Editing a nanobody against the heme-degrading monooxygenase HmoA

The starting design was a 123-residue nanobody (VHH) modelled against HmoA, a heme-degrading monooxygenase from Paracoccaceae. Every structure and every verdict on binding here came from computation rather than experiment.

Target sequence: MYLTINRFRIKPGQEDTFEAIWTGRDSQLPKIKGFASFHLMRGESTAAHTIYLSHTMWHSREDFEAWTKSEAFRASHRGAGAHGDIYLGPPVLETYASVQTITA

Starting design: QLQLVETGGGLVKPGGSLRLSCVVSGFTSSIYFMAWVRQAPGKELEWVSTINLNDGFPYYEDSVRGRFTISTDNAKNTLYLQMSSLKPEDTAVYYCARESPLVGGDSSLFAPWGQGTQVTVSS

This is the structural model for those sequences.
């Protein structure tokens, strides 16, 4: 299993705006080869920010990398974003390979 | 803070060539993609090209594929865009930006910095 996370820092008071943008979009993730699961996670809010994680599980690193090189990926990422006034900075990508997996 | 400085623009005739540079400085967390975006007068920002910093894999918008080459020089913390066979429709301000691969999304988040560099293609 391979985990990819985008970590977002959201300005205080912009949580509903962020959630509306990200939960209101149509996603083609279930159709992607090697996609396993997706969770948009909200952390505790502080005076400085609210952290969100896009938590995506892939069957393998190769499946994620193949997705990033696909026309489907590039077509969904053609939108050029202006500076986002709700973000405290660009999201940070983190990646992890599983060393143990235990399921219920 | 991440700082990006674009240079290398200018006036060039159709069919000409230019090489744009982007010097990256400041504190950077892990960066997966760097990109070039452009804005023509009265138009929205347009994605041009992206490079994966981990393996050097390049991506190109269809209209520039075969004419533009994206590359990096890690020793100089510099991103390049080699442009050839330039056309009047390539006229724009060019910006370099960090791009995040937004898994679970259907859009990209770019963050153009600085003033950009003007490219003008005219006879």

Residues are numbered sequentially along each chain, not by an antibody scheme. The binder's CDR3 loop supplied most of the interface. Its P101, L102 and V103 lay against a largely hydrophobic target surface that included F8, W22, F64, W67 and F73, while its backbone hydrogen-bonded to target N6, R25, S76 and H77. Binder D55 and E99 formed salt bridges with target K69 and R74, respectively. Each variant was built from and compared with the template, meaning the best design so far.

1. Y32W in CDR1, with R98N and S107N in CDR3, was predicted to be harmless but no improvement, so the template stayed. The larger W32 kept target F64 and L93 and also reached E65. N98 still met target P90 but lost the hydrogen bond to the P91 backbone, and N107 lost the backbone bond to target S76. Added packing may have offset the missing bonds.

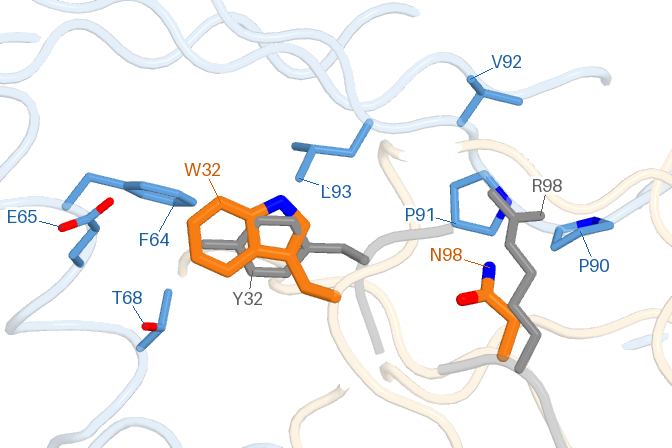
Y32W and R98N near target F64, E65, P90 and L93, with old side chains gray, new ones orange and target residues blue. The close-ups each come from a single predicted structure, whose polar contacts are dashed; the description keeps to bonds found in a majority of the models.

2. The CDR3 edits P101I, G105L and S107E were predicted to be helpful and entered the template. I101 kept proline's contacts and added target F64, W67 and T68. L105 rested on target I21 and W22, where glycine had offered no side chain, and E107 retained the backbone bond to target S76. Fuller coverage of hydrophobic surface was a plausible reason, though this variant could not apportion credit.

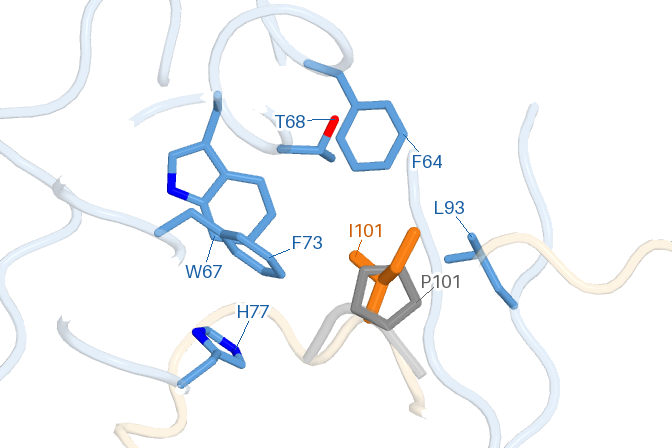
P101I among target F64, W67, T68, F73 and L93.

3. Pairing S30N in CDR1 with V103I in CDR3 was predicted to be helpful, and both were carried forward. Neither residue at binder position 30 made a lasting contact at this stage. I103 kept target N6, T56 and W67 but exchanged W58 for F64. Its extra carbon may have suited this aromatic patch, although the edits were not separated.

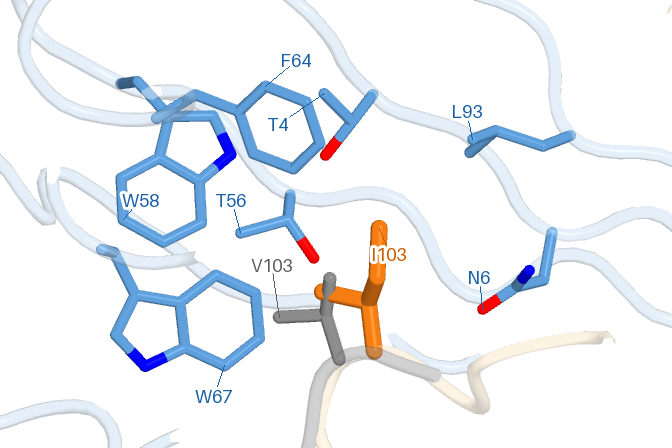
V103I beside target N6, T56, W58, F64 and W67.

4. Together, Y32F, S108A and A111Y were predicted to be harmful and were not kept. F32 held target L93 as tyrosine had. In CDR3, A108 added packing against target H77 and a backbone bond to G79, while Y111 reached target G89 and P90. Binder S100 lost its packing against target P91, but the contacts were mostly gains and did not explain the decline.

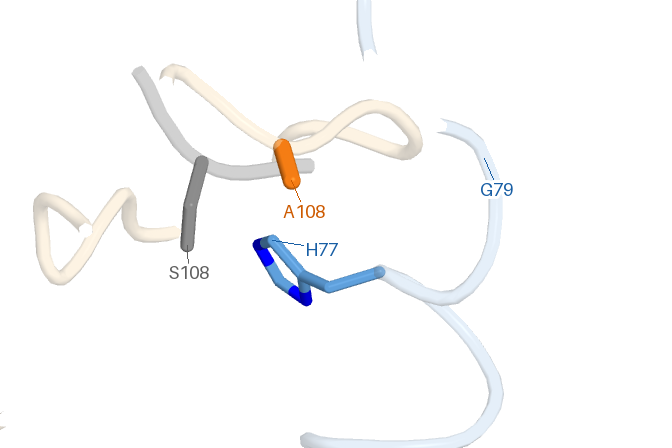
S108A next to target H77 and G79.

5. The variant carrying Y32V, F110D and P112R was predicted to be severely harmful and was discarded. The short V32 no longer reached target L93. Late in CDR3, D110 lay against target P90 whereas phenylalanine had covered A80, and R112 found no stable partner. Removing two aromatic rings and putting a charge beside nonpolar surface could each have contributed.

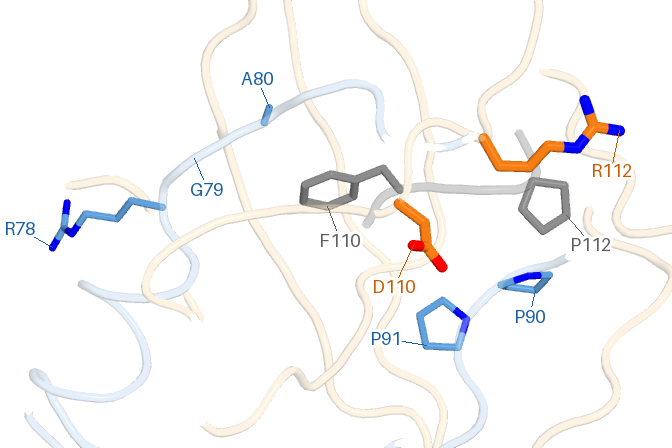
F110D and P112R with target A80, P90 and P91.

6. Y32F with S108A was predicted to be harmful, leaving the template unchanged. F32 again kept target L93, and A108 touched target H77 while preserving the backbone bond to G81. As in variant 4, binder S100 stopped packing against target P91. The decline therefore did not require A111Y, although its structural cause was unclear.

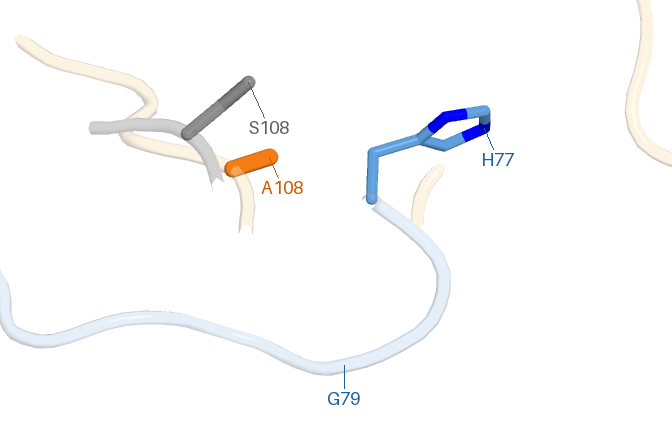
S108A alongside target H77 and G79.

7. S108Q and P112Y were predicted to be harmful as a pair and were dropped. Q108 spread across target H77, R78 and G79 and hydrogen-bonded to the H77 backbone, while Y112 settled against target P90. These richer contacts did not account for the result, a reminder that touching more of a target need not improve a design.

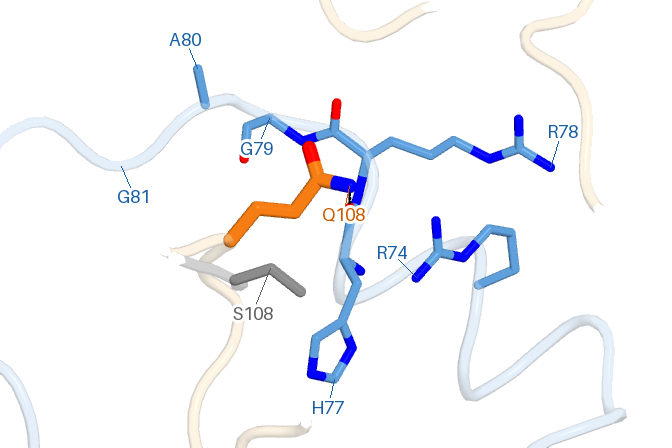
S108Q near target H77, R78, G79 and G81.

8. On its own, Y32F was predicted to be harmless, with no gain to justify replacing the template. Either ring lay against target L93, so the tyrosine hydroxyl appeared dispensable. This pointed to S108A, alone or in combination with Y32F, as the liability in variant 6.

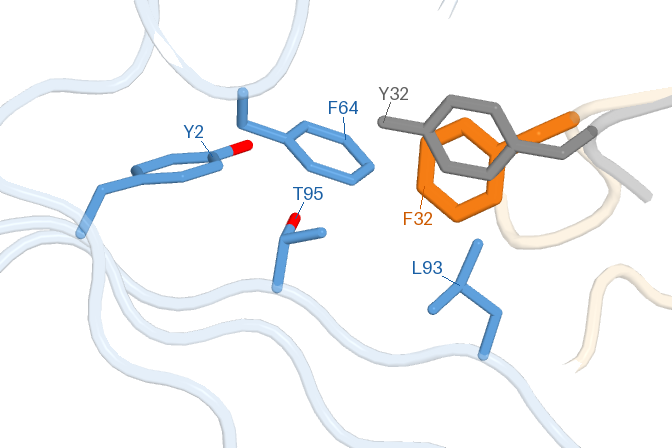
Y32F with target Y2, F64, L93 and T95.

9. Combining Y32L, R98S and L102W was predicted to be very harmful, and none was retained. L32 lost target L93, and S98 only grazed target P90. W102 extended from target F8 to I21, W22 and Y87, while binder L105 lost its hold on I21. Tryptophan may have crowded that neighbor, but the two shortened side chains were also suspects.

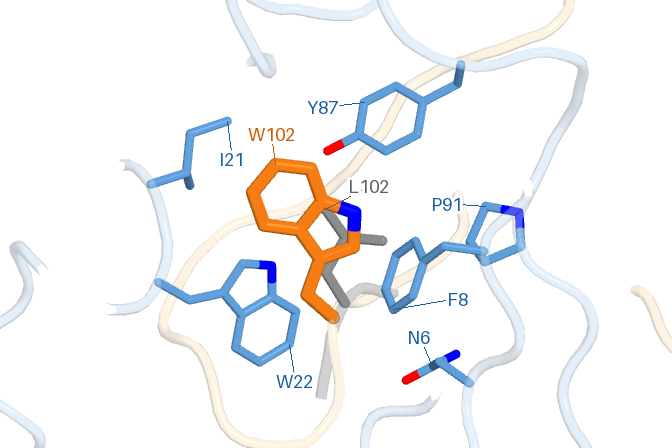
L102W among target F8, I21, W22 and Y87.

10. Y32F plus the CDR3 edit E99V was predicted to be helpful, and this variant became the template. F32 met target L93 and T95. V99 gave up the salt bridge to target R74 and only brushed H77, but binder T50 now packed against and hydrogen-bonded to H77, and binder F33 regained target F73. Because Y32F alone had been neutral, E99V probably drove the gain, perhaps by letting nearby residues settle around a smaller, uncharged side chain.

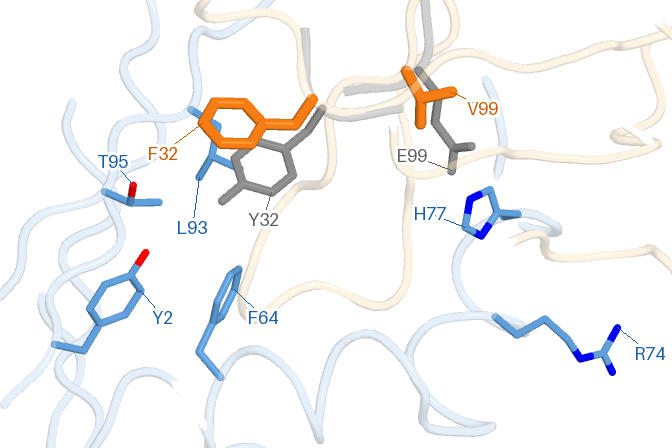
Y32F and E99V near target R74, H77, L93 and T95.

11. The reversion L105G was predicted to be harmful, so leucine stayed. L105 had covered target I21, W22 and R25, whereas glycine made only glancing contact with the last two. This single edit supported the idea that hydrophobic bulk here had contributed to the gain in variant 2.

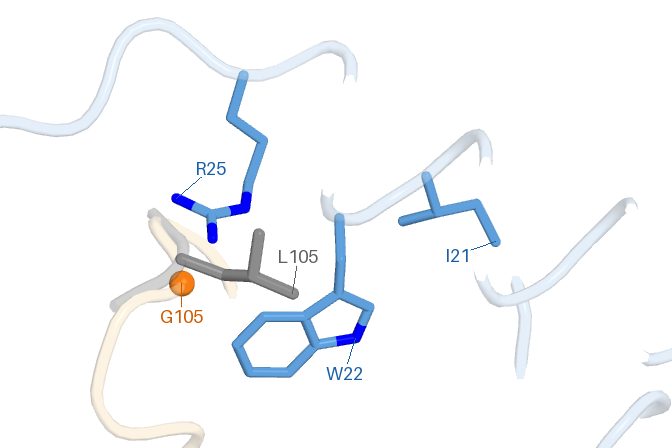
L105G beside target I21, W22 and R25.

12. A111Y by itself was predicted to be helpful and joined the template. Alanine had scarcely reached target P90, but tyrosine lay along G89, P90 and P91, and framework W113 of the binder also met P90. Aromatic rings often stack well on prolines, which may have outweighed the loss of binder R98's hydrogen bond to the target P91 backbone. The same edit had been rejected in variant 4, with other edits and on an earlier template.

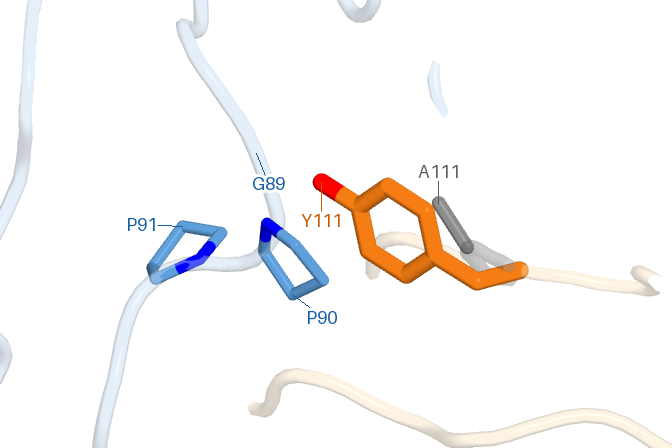
A111Y with target G89, P90 and P91.

13. Two proline edits, I101P and S108P, were predicted to be harmful and were set aside. P101 lost the backbone bond to target N6. P108 touched target S76 and H77 but lost serine's hydrogen bonds to S76 and G81. Proline lacks both a backbone NH and a hydroxyl, which could explain the losses at 108. At 101 the effect seemed to depend on context, since proline had bonded to N6 in the starting design.

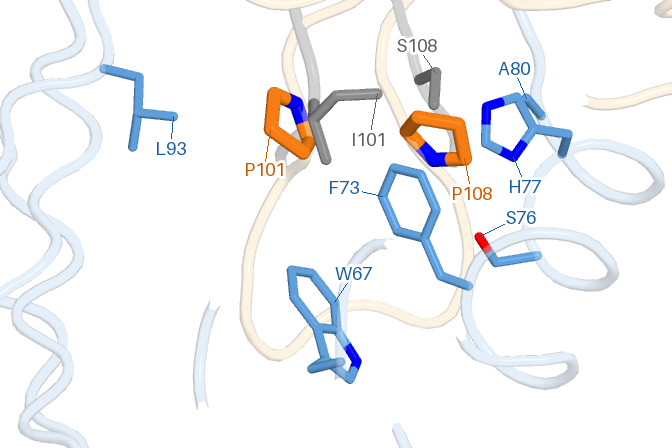
I101P and S108P near target F73, S76, H77 and L93.

14. Y59Q in CDR2 and G104S in CDR3 were predicted to be harmful together, and the template stood. Q59 kept the bond to the target T68 backbone and the contact with F73, but no longer packed against T68 or R74. S104 met target W22, L29 and F38 while losing glycine's backbone bond to R25. Either loss could have mattered.

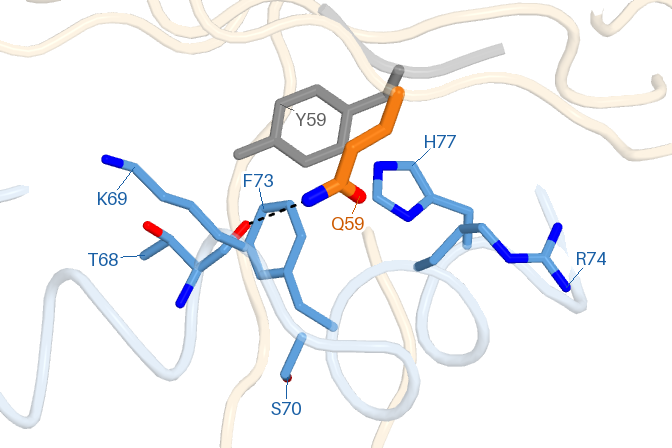
Y59Q beside target T68, F73 and R74.

15. With S100T and E107Y, the change was predicted to be harmful and was not adopted. T100 still touched target P91 but no longer hydrogen-bonded to its backbone. Y107 kept target G79 but lost glutamate's bond to H83. Binder L102, Y111 and W113 also lost contacts at target P90 or P91, suggesting a disturbance beyond the two polar bonds.

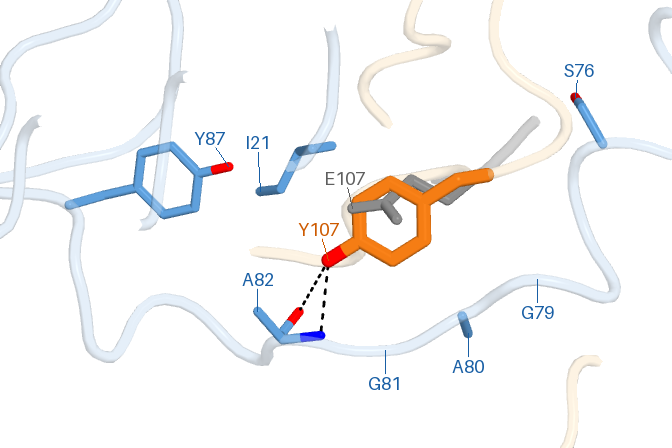
E107Y near target S76, G79, A80 and G81.

16. The single edit G104I was predicted to be strongly harmful, and glycine remained. Like serine before it, isoleucine met target W22, L29 and F38 but lost the backbone bond to R25. Neighboring binder I103 also lost target T4 and its backbone bond to N6. A side chain at 104 probably displaced the loop or prevented a backbone shape available to glycine.

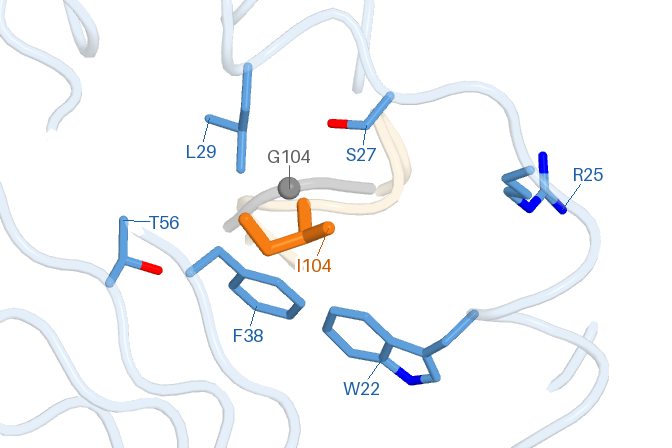
G104I among target W22, R25, L29 and F38.

17. T50L in CDR2, with D106S and S108G in CDR3, was predicted to be highly harmful and was rejected. L50 lost threonine's hydrogen bond and packing with target H77, and G108 lost the bonds to target S76 and G81. Binder position 106 made only faint contact before and after. Loosening two attachments to the same stretch of target was a likely cause, though no edit was isolated.

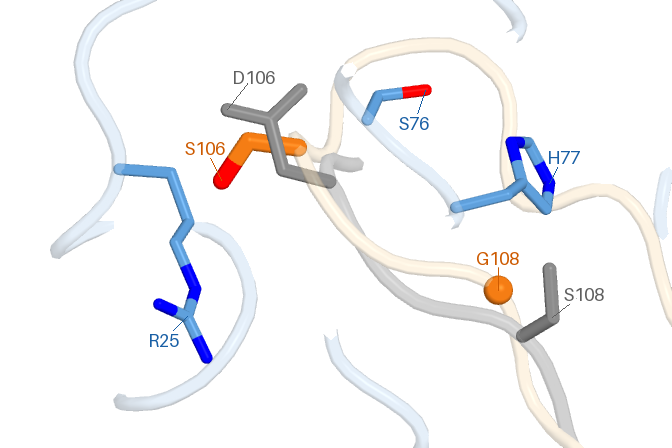
D106S and S108G with target R25, S76 and H77.

The best design was variant 12, which carried S30N, Y32F, E99V, P101I, V103I, G105L, S107E and A111Y. It was predicted to be far better than the starting design, and its interface was modelled with confidence.

Final design: QLQLVETGGGLVKPGGSLRLSCVVSGFTSNIFFMAWVRQAPGKELEWVSTINLNDGFPYYEDSVRGRFTISTDNAKNTLYLQMSSLKPEDTAVYYCARVSILIGLDESLFYPWGQGTQVTVSS

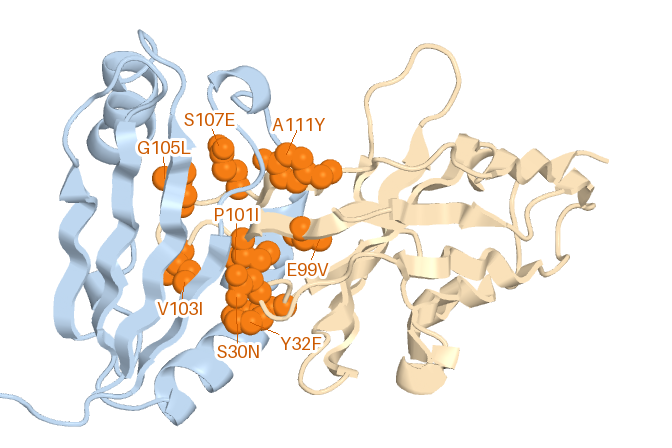
The whole final complex, with the target pale blue, the binder pale orange and side chains that differ from the start as orange spheres.

Against HmoA, the predictions favored a hydrophobic CDR3 held in place by backbone hydrogen bonds. Binder I101, L102, I103 and L105 supplied aliphatic side chains for the surface around target F8, I21, W22, W67 and F73, with glycine preferred at binder position 104. They also favored aromatic rings at binder 111, against target G89 to P91, and apparently at binder 32, against target L93. Valine appeared preferable to glutamate at binder 99, despite the lost salt bridge.

Around that core, the favored design kept the hydrogen-bonding side chains of binder T50, Y59, S100, E107 and S108, along with the ring of F110, although the evidence for these came from combined edits. The predictions argued most directly against adding a side chain at binder 104 or removing the one at 105, and every variant that replaced S108 fared worse. More tentatively, they disfavored aliphatic residues at binder 32, tryptophan at 102 and aspartate at 110. Extra packing tended to be favored only when the loop's backbone hydrogen bonds survived, and even then it was no guarantee.